# A minibinder against the CdiI immunity protein of Tatumella ptyseos

The starting design is an 81-residue minibinder that lays its helices 1 and 2 against a CdiI immunity protein domain-containing protein from Tatumella ptyseos. All structures and binding outcomes here are computed, and none has been checked by experiment.

Target sequence: MLSTTHIDIMIEGSLNQDFDYITGTETIDDAIDIYTKGLATQDHQDLKKEVLAFLCSDDSTIKSEFKTRYFNYFSPEEGKGLLLRVLEGLEKAEQK

Starting binder: GVSRKDLNDLYFDILQELVKDPDIKLVIALLFRFVFKEKLPPLEAVDKFEEEQLSGVKKGVSPEIVKEAADLARERIRELQ

This is the structural model for those sequences.
Amino acid sequence: MLSTTHIDIMIEGSLNQDFDYITGTETIDDAIDIYTKGLATQDHQDLKKEVLAFLCSDDSTIKSEFKTRYFNYFSPEEGKGLLLRVLEGLEKAEQK
Amino acid sequence: GVSRKDLNDLYFDILQELVKDPDIKLVIALLFRFVFKEKLPPLEAVDKFEEEQLSGVKKGVSPEIVKEAADLARERIRELQ
């Protein structure tokens, strides 16, 4: 069973169509960097685990699972790209 | 007044520092999204959020979690004012 608790917090709370109001940034890329850089250690690890598990599926499964959960926020086509960019931000935060 | 930057900073401070329970984190995230979009003073927006969630709460979110998130948000917003 796919756990998405921390992905839900991220997308529904911060990385959505209101990201500029919520994060104080002008681009989604900057919002992603602020979000991933600021996570407490446990939240960072939990989110990374969830993102990696989500991305283990094939592209059609990623699209359908993303559509089921987040259709109000992003198109299914955007889901994989968003999660890969979040993973990049998490990995950048680990280098410090 | 409370500035938008102050609310942005508070939101992330709560998520990063104060709240450990992911169920409470989710409600805090939804609460602040609501507060950012409402044309009410922040404390009134929190009260309105809590009232709406208790009457139509998303499945799996207990009233105690909603109240705890709202109480924490109000406490911290008052500290900014």

Binder helix 1 runs past target residues Tyr21 to Thr23 and reaches Gly38. Helix 2 covers the target's Ile9, Glu12 and Ile22 and forms salt bridges with its Asp18 and Asp43. Each variant carries one binder substitution and is compared with the parent, the best design so far.

## Helix 2 across the target surface

What does p.Pro22Ser do in helix 2?

Result: The variant ranks worse. Pro22 grazes the target's Thr5, His6 and Ile9, while the serine variant cannot be placed reliably. Proline's rigid ring may help shape this end of the helix.

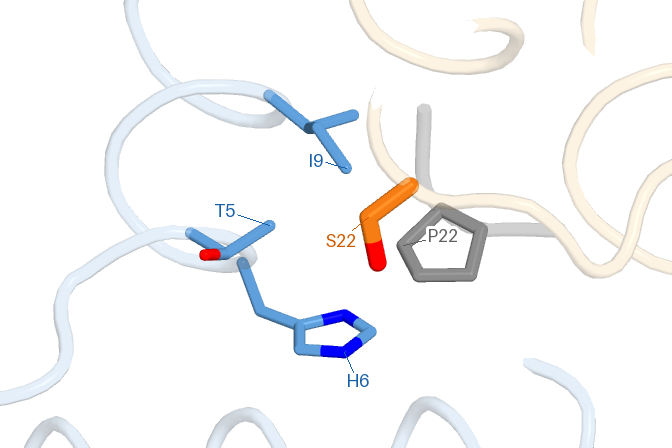
The p.Pro22Ser site near target Thr5, His6 and Ile9, with the old side chain gray, the new one orange and target residues blue. These views use one predicted model apiece and draw its polar contacts as dashes; some don't hold up in repeat predictions, and the text doesn't count them.

How does p.Lys25Phe fare?

Result: Predicted affinity is lower. Lys25 lies against target Ile9 and forms a salt bridge with Asp43. Phenylalanine cannot pair with that charge, which may be why no dependable pose emerges.

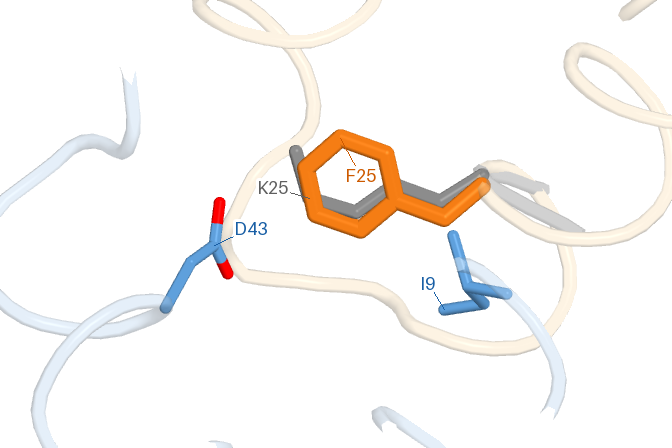
The p.Lys25Phe variant laid onto the parent's pose, with target Ile9 and Asp43.

What follows from p.Arg33His?

Result: The modelled interface deteriorates. Arg33 pairs with target Asp18, touches Ile22 and Tyr73, and hydrogen-bonds to Tyr73 and the Glu12 backbone. With histidine the pose is uncertain, leaving open whether lost contacts or an ill-fitting ring are responsible.

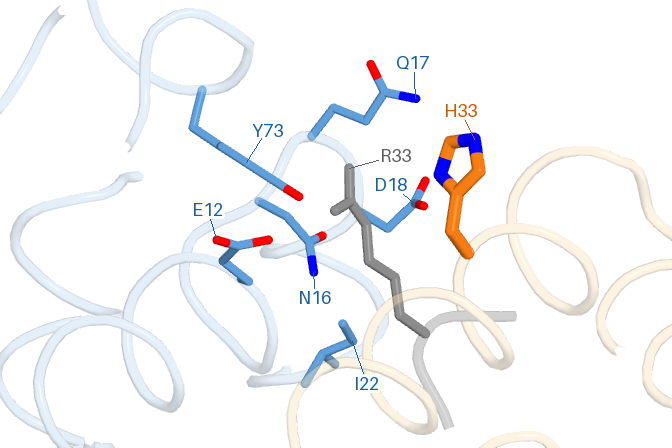
The p.Arg33His site with target Glu12, Asp18, Ile22 and Tyr73.

## The interface rim and the scaffold

What happens with p.Gln16Ser in helix 1?

Result: The ranking is about the same. Gln16 rests on target Gly38 and hydrogen-bonds to its backbone, whereas the shorter serine only brushes Gly38 and Ala40. That hydrogen bond apparently contributes little.

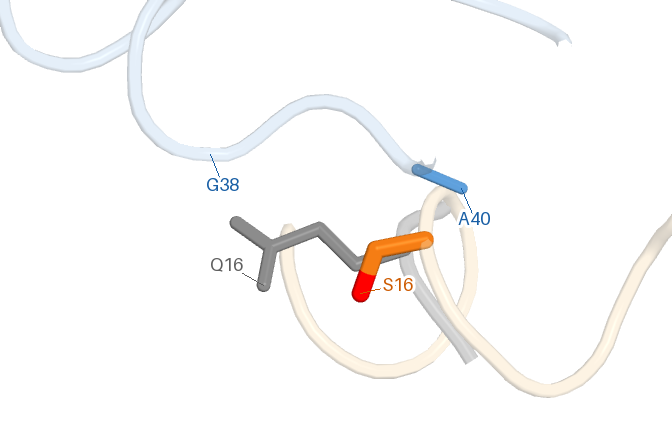
The p.Gln16Ser site with target Gly38 and Ala40.

What is the effect of p.Pro22Phe?

Result: It scores below the parent. Proline's light touch on target Thr5, His6 and Ile9 gives way to an unresolved pose. Both a small polar residue and a large aromatic one fare worse here, suggesting that proline's particular shape matters.

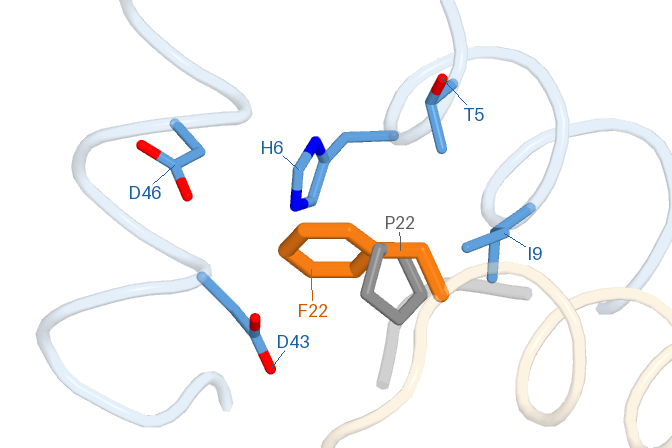
The p.Pro22Phe site with target Thr5, His6, Ile9 and Asp43.

How does p.Ile65Val in helix 4 compare?

Result: Predicted affinity is essentially unchanged. Neither residue keeps contact with the target, and the scaffold seems to tolerate the slightly smaller side chain.

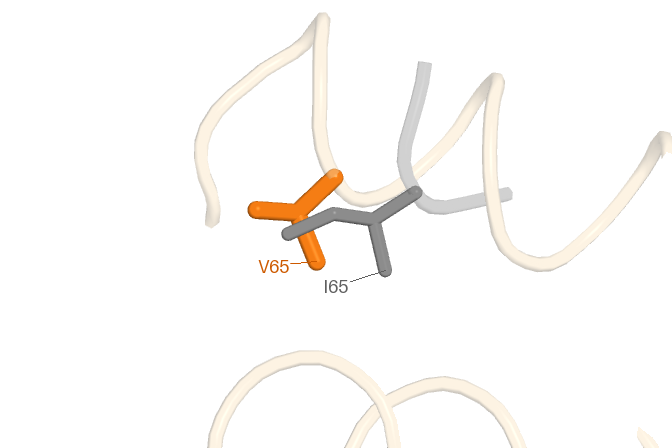
The p.Ile65Val site, with no target residue close enough to draw.

Where does p.Lys25Tyr rank?

Result: It ranks worse, with no trustworthy placement on the target. Tyrosine adds a hydroxyl to the aromatic ring but still lacks lysine's charge and flexibility. Both probably matter for lying along target Ile9 while reaching Asp43.

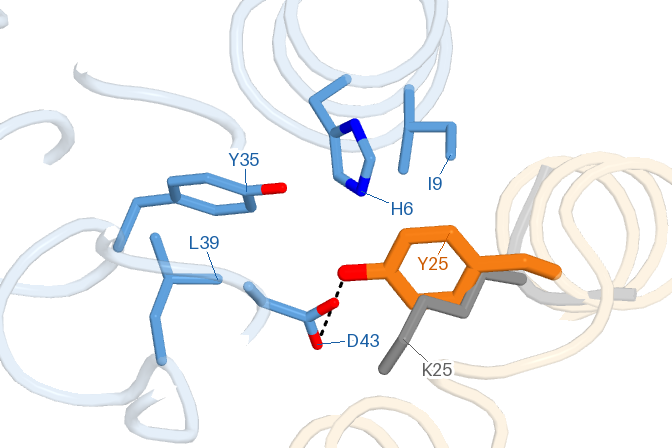
The p.Lys25Tyr site with target His6, Ile9, Tyr35, Leu39 and Asp43.

## Side chains facing target residues 12 to 14

What does p.Leu30Met change in helix 2?

Result: The variant scores below the parent. Leu30 leans on target Glu12, and with methionine the pose becomes doubtful. Neither residue complements glutamate's charge, and the contacts do not explain the drop.

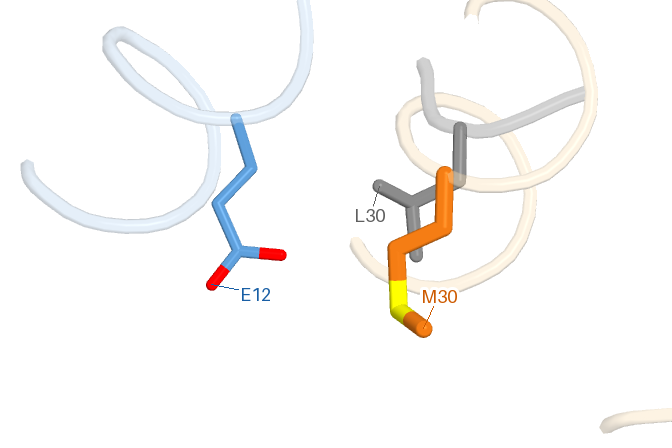
The p.Leu30Met site with target Glu12.

How does the design respond to p.Tyr11Asp in helix 1?

Result: Predicted affinity falls, and no firm pose remains. Tyr11 hydrogen-bonds to target Ser14 and the Gly13 backbone while its ring meets Ile22. Aspartate is probably too short for those bonds, and it brings charge to a nonpolar contact.

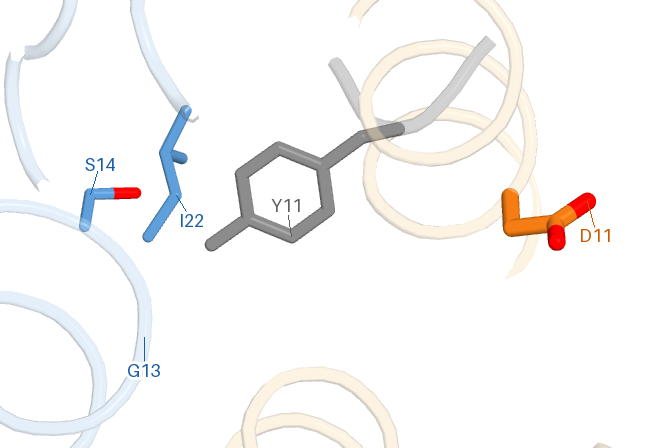
The p.Tyr11Asp site with target Gly13, Ser14 and Ile22.

## Helix 1 and the adjoining face of helix 2

What comes of p.Gln16Arg?

Result: It scores level with the parent. Arginine still touches target Gly38 but loses the backbone hydrogen bond, while binder Phe12 gains contact with target Tyr35. Extra length and charge bring no evident benefit.

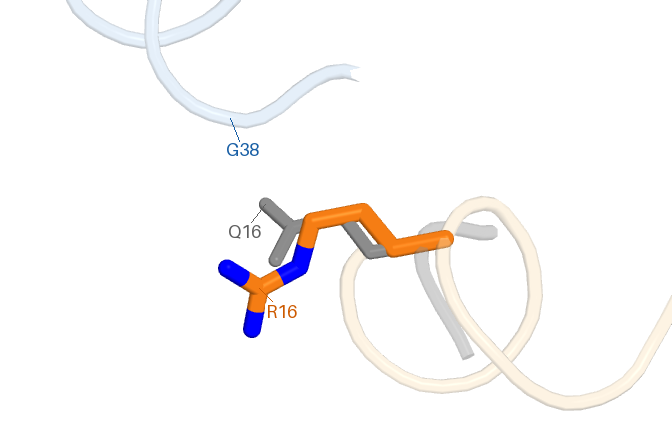
The p.Gln16Arg site with target Gly38.

What does p.Ala29Tyr do in helix 2?

Result: The modelled interface deteriorates. Ala29 just reaches target Ile9 and Gly13, and the tyrosine variant finds no convincing pose. The helices probably approach too closely here to admit a large ring.

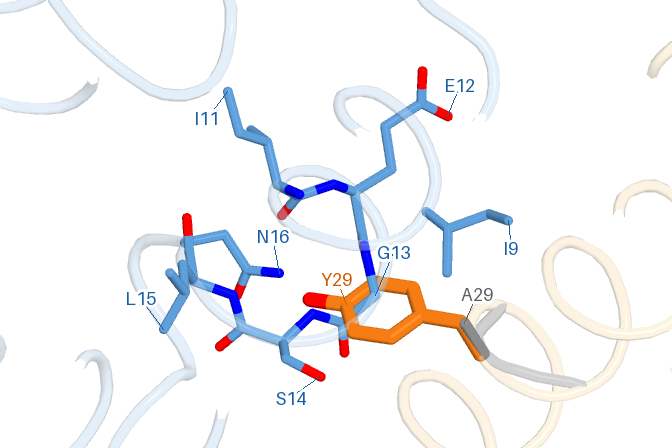
The p.Ala29Tyr variant laid onto the parent's pose, with target Ile9, Glu12, Gly13 and Ser14.

How does p.Asn8Asp in helix 1 turn out?

Result: It ranks worse and cannot be positioned with confidence. Asn8 skims the target stretch from Tyr21 to Gly24. Aspartate has a similar shape but swaps a hydrogen-bond donor for negative charge, which may sit poorly near backbone carbonyls.

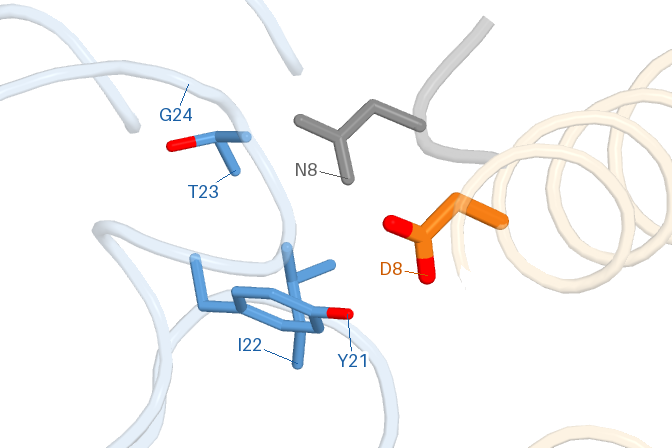
The p.Asn8Asp site with target Tyr21, Ile22, Thr23 and Gly24.

What happens with p.Gln16Phe?

Result: Predicted affinity is far higher, and this variant becomes the parent. Phenylalanine gives up the hydrogen bond to target Gly38 but spreads across Tyr35, Gly38 and Leu39. Its ring likely covers this nonpolar patch as glutamine, serine and arginine do not. Binder Phe12 also gains contact with target Tyr35, though that brought no advantage alongside Arg16.

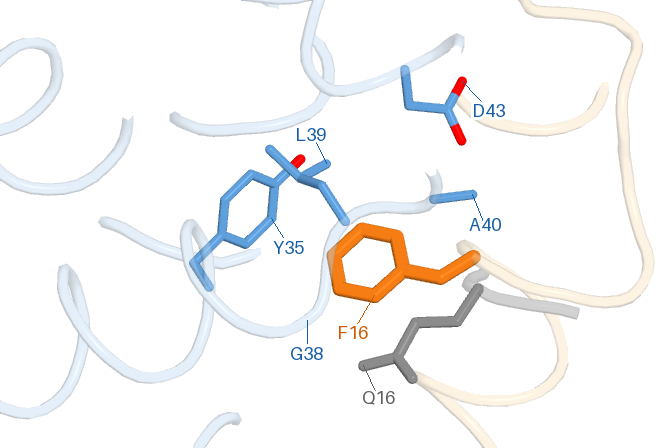
The p.Gln16Phe site with target Tyr35, Gly38 and Leu39.

What is the effect of p.Phe12Met, one helical turn away?

Result: It scores far below the new parent. Phe12 sits against target Thr23 and Tyr35, while the methionine variant has no reliable pose. A flexible chain seems a poor replacement for the broad, rigid ring.

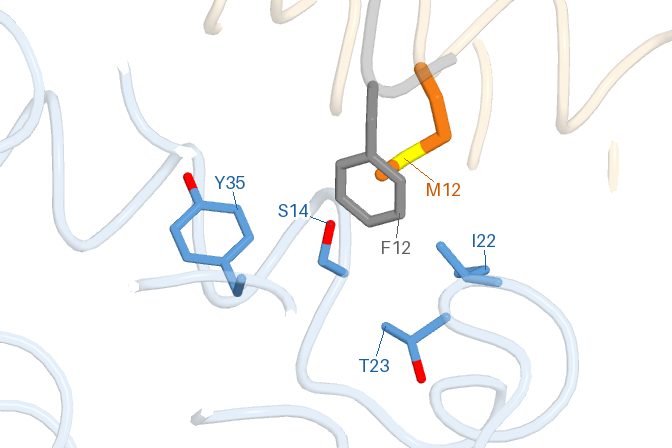
The p.Phe12Met site with target Ser14, Ile22, Thr23 and Tyr35.

## The acidic patch and the binder's N-terminus

How does p.Arg33Val fare?

Result: The ranking holds about steady. In this parent, Arg33 touches target Asn16 and Ile22 and pairs with Asp18, whereas valine contacts Gly13. Binder Phe12 gains contact with target Ile22, and binder Leu26 with target Asp8. Binder Asn8 and Tyr11 lose hydrogen bonds to the target's Ile22 backbone and Ser14, respectively, and binder Lys37 stops nestling against target Asp18.

These shifts may offset each other. The Arg33 salt bridge appears dispensable here, so its loss alone may not explain the histidine result, although that variant had a different parent.

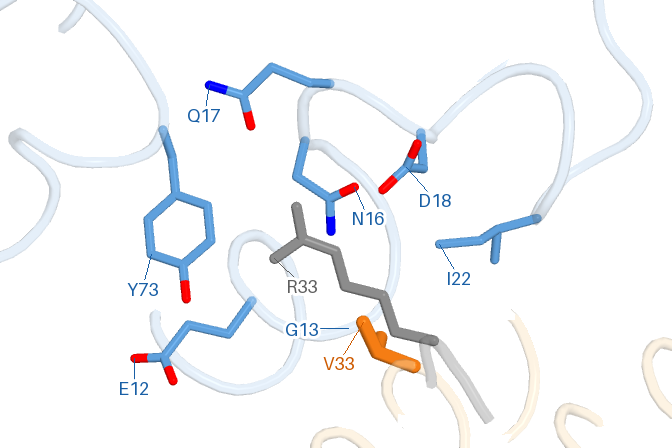
The p.Arg33Val site with target Gly13, Asn16, Asp18 and Ile22.

What follows from p.Gly1Met?

Result: Predicted affinity stays much the same. Neither glycine nor methionine at this terminal loop position makes lasting contact with the target.

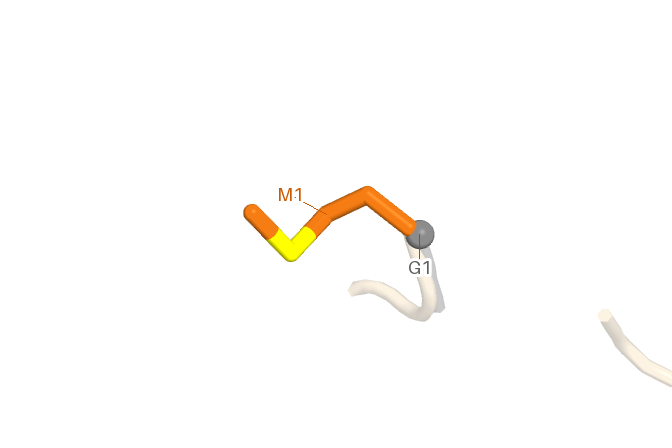
The p.Gly1Met site, with no target residue near enough to show.

Where does p.Leu30Arg rank?

Result: It ranks far better and becomes the parent. Leu30 only grazes target Glu12 in the preceding design, while arginine forms a salt bridge with it. Matching the charge likely supplies what leucine and methionine cannot. Binder Tyr11, Pro22 and Leu26 also settle against target Gly13, His6 and Asp8, respectively. Binder Phe12 loses contact with target Tyr35, and binder Arg33 with target Asn16.

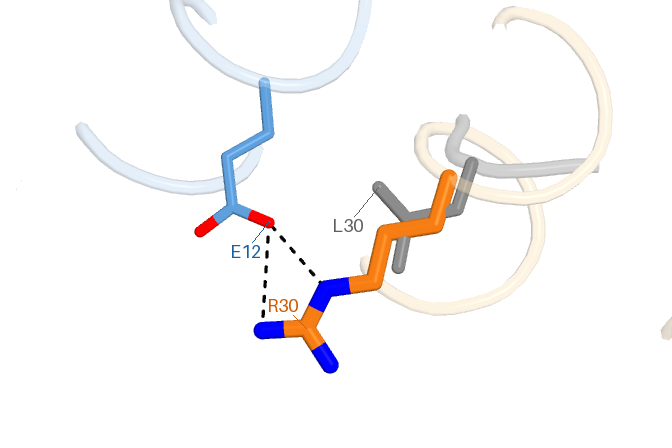
The p.Leu30Arg site with target Glu12.

## What this target wants from a binder

The best design carries p.Gln16Phe and p.Leu30Arg. It ranks far better than the start, and its interface is predicted with confidence.

Final binder: GVSRKDLNDLYFDILFELVKDPDIKLVIARLFRFVFKEKLPPLEAVDKFEEEQLSGVKKGVSPEIVKEAADLARERIRELQ

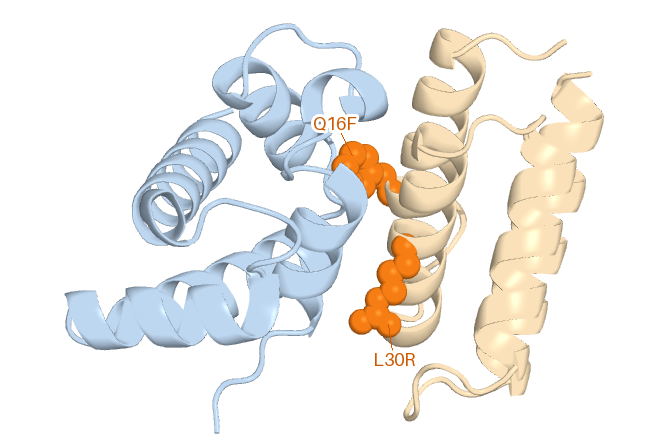
The final complex, with the target pale blue, the binder pale orange and the substituted side chains Phe16 and Arg30 as orange spheres.

On binder helix 1, the predictions favor aromatic side chains: Phe16 over the target's Tyr35, Gly38 and Leu39, Phe12 against its Ser14 and Thr23, and Tyr11 spanning its Gly13, Ser14 and Ile22. They also favor neutral Asn8, which in the final model hydrogen-bonds to the target backbone at Tyr21 and Ile22.

On helix 2, they favor long, positive side chains facing target acids, with Lys25 at Asp43 and Arg30 at Glu12. Binder Arg33 and Lys37 both pair with target Asp18, although valine is tolerated at position 33. Compact Pro22 and Ala29 suit the close approach to the target's His6 and Ile9.

The predictions argue against aromatic rings at binder positions 22, 25 and 29, aspartate at 8 and 11, methionine at 12 and 30, serine at 22 and histidine at 33. The substitutions at positions 1 and 65, away from the target, make little difference.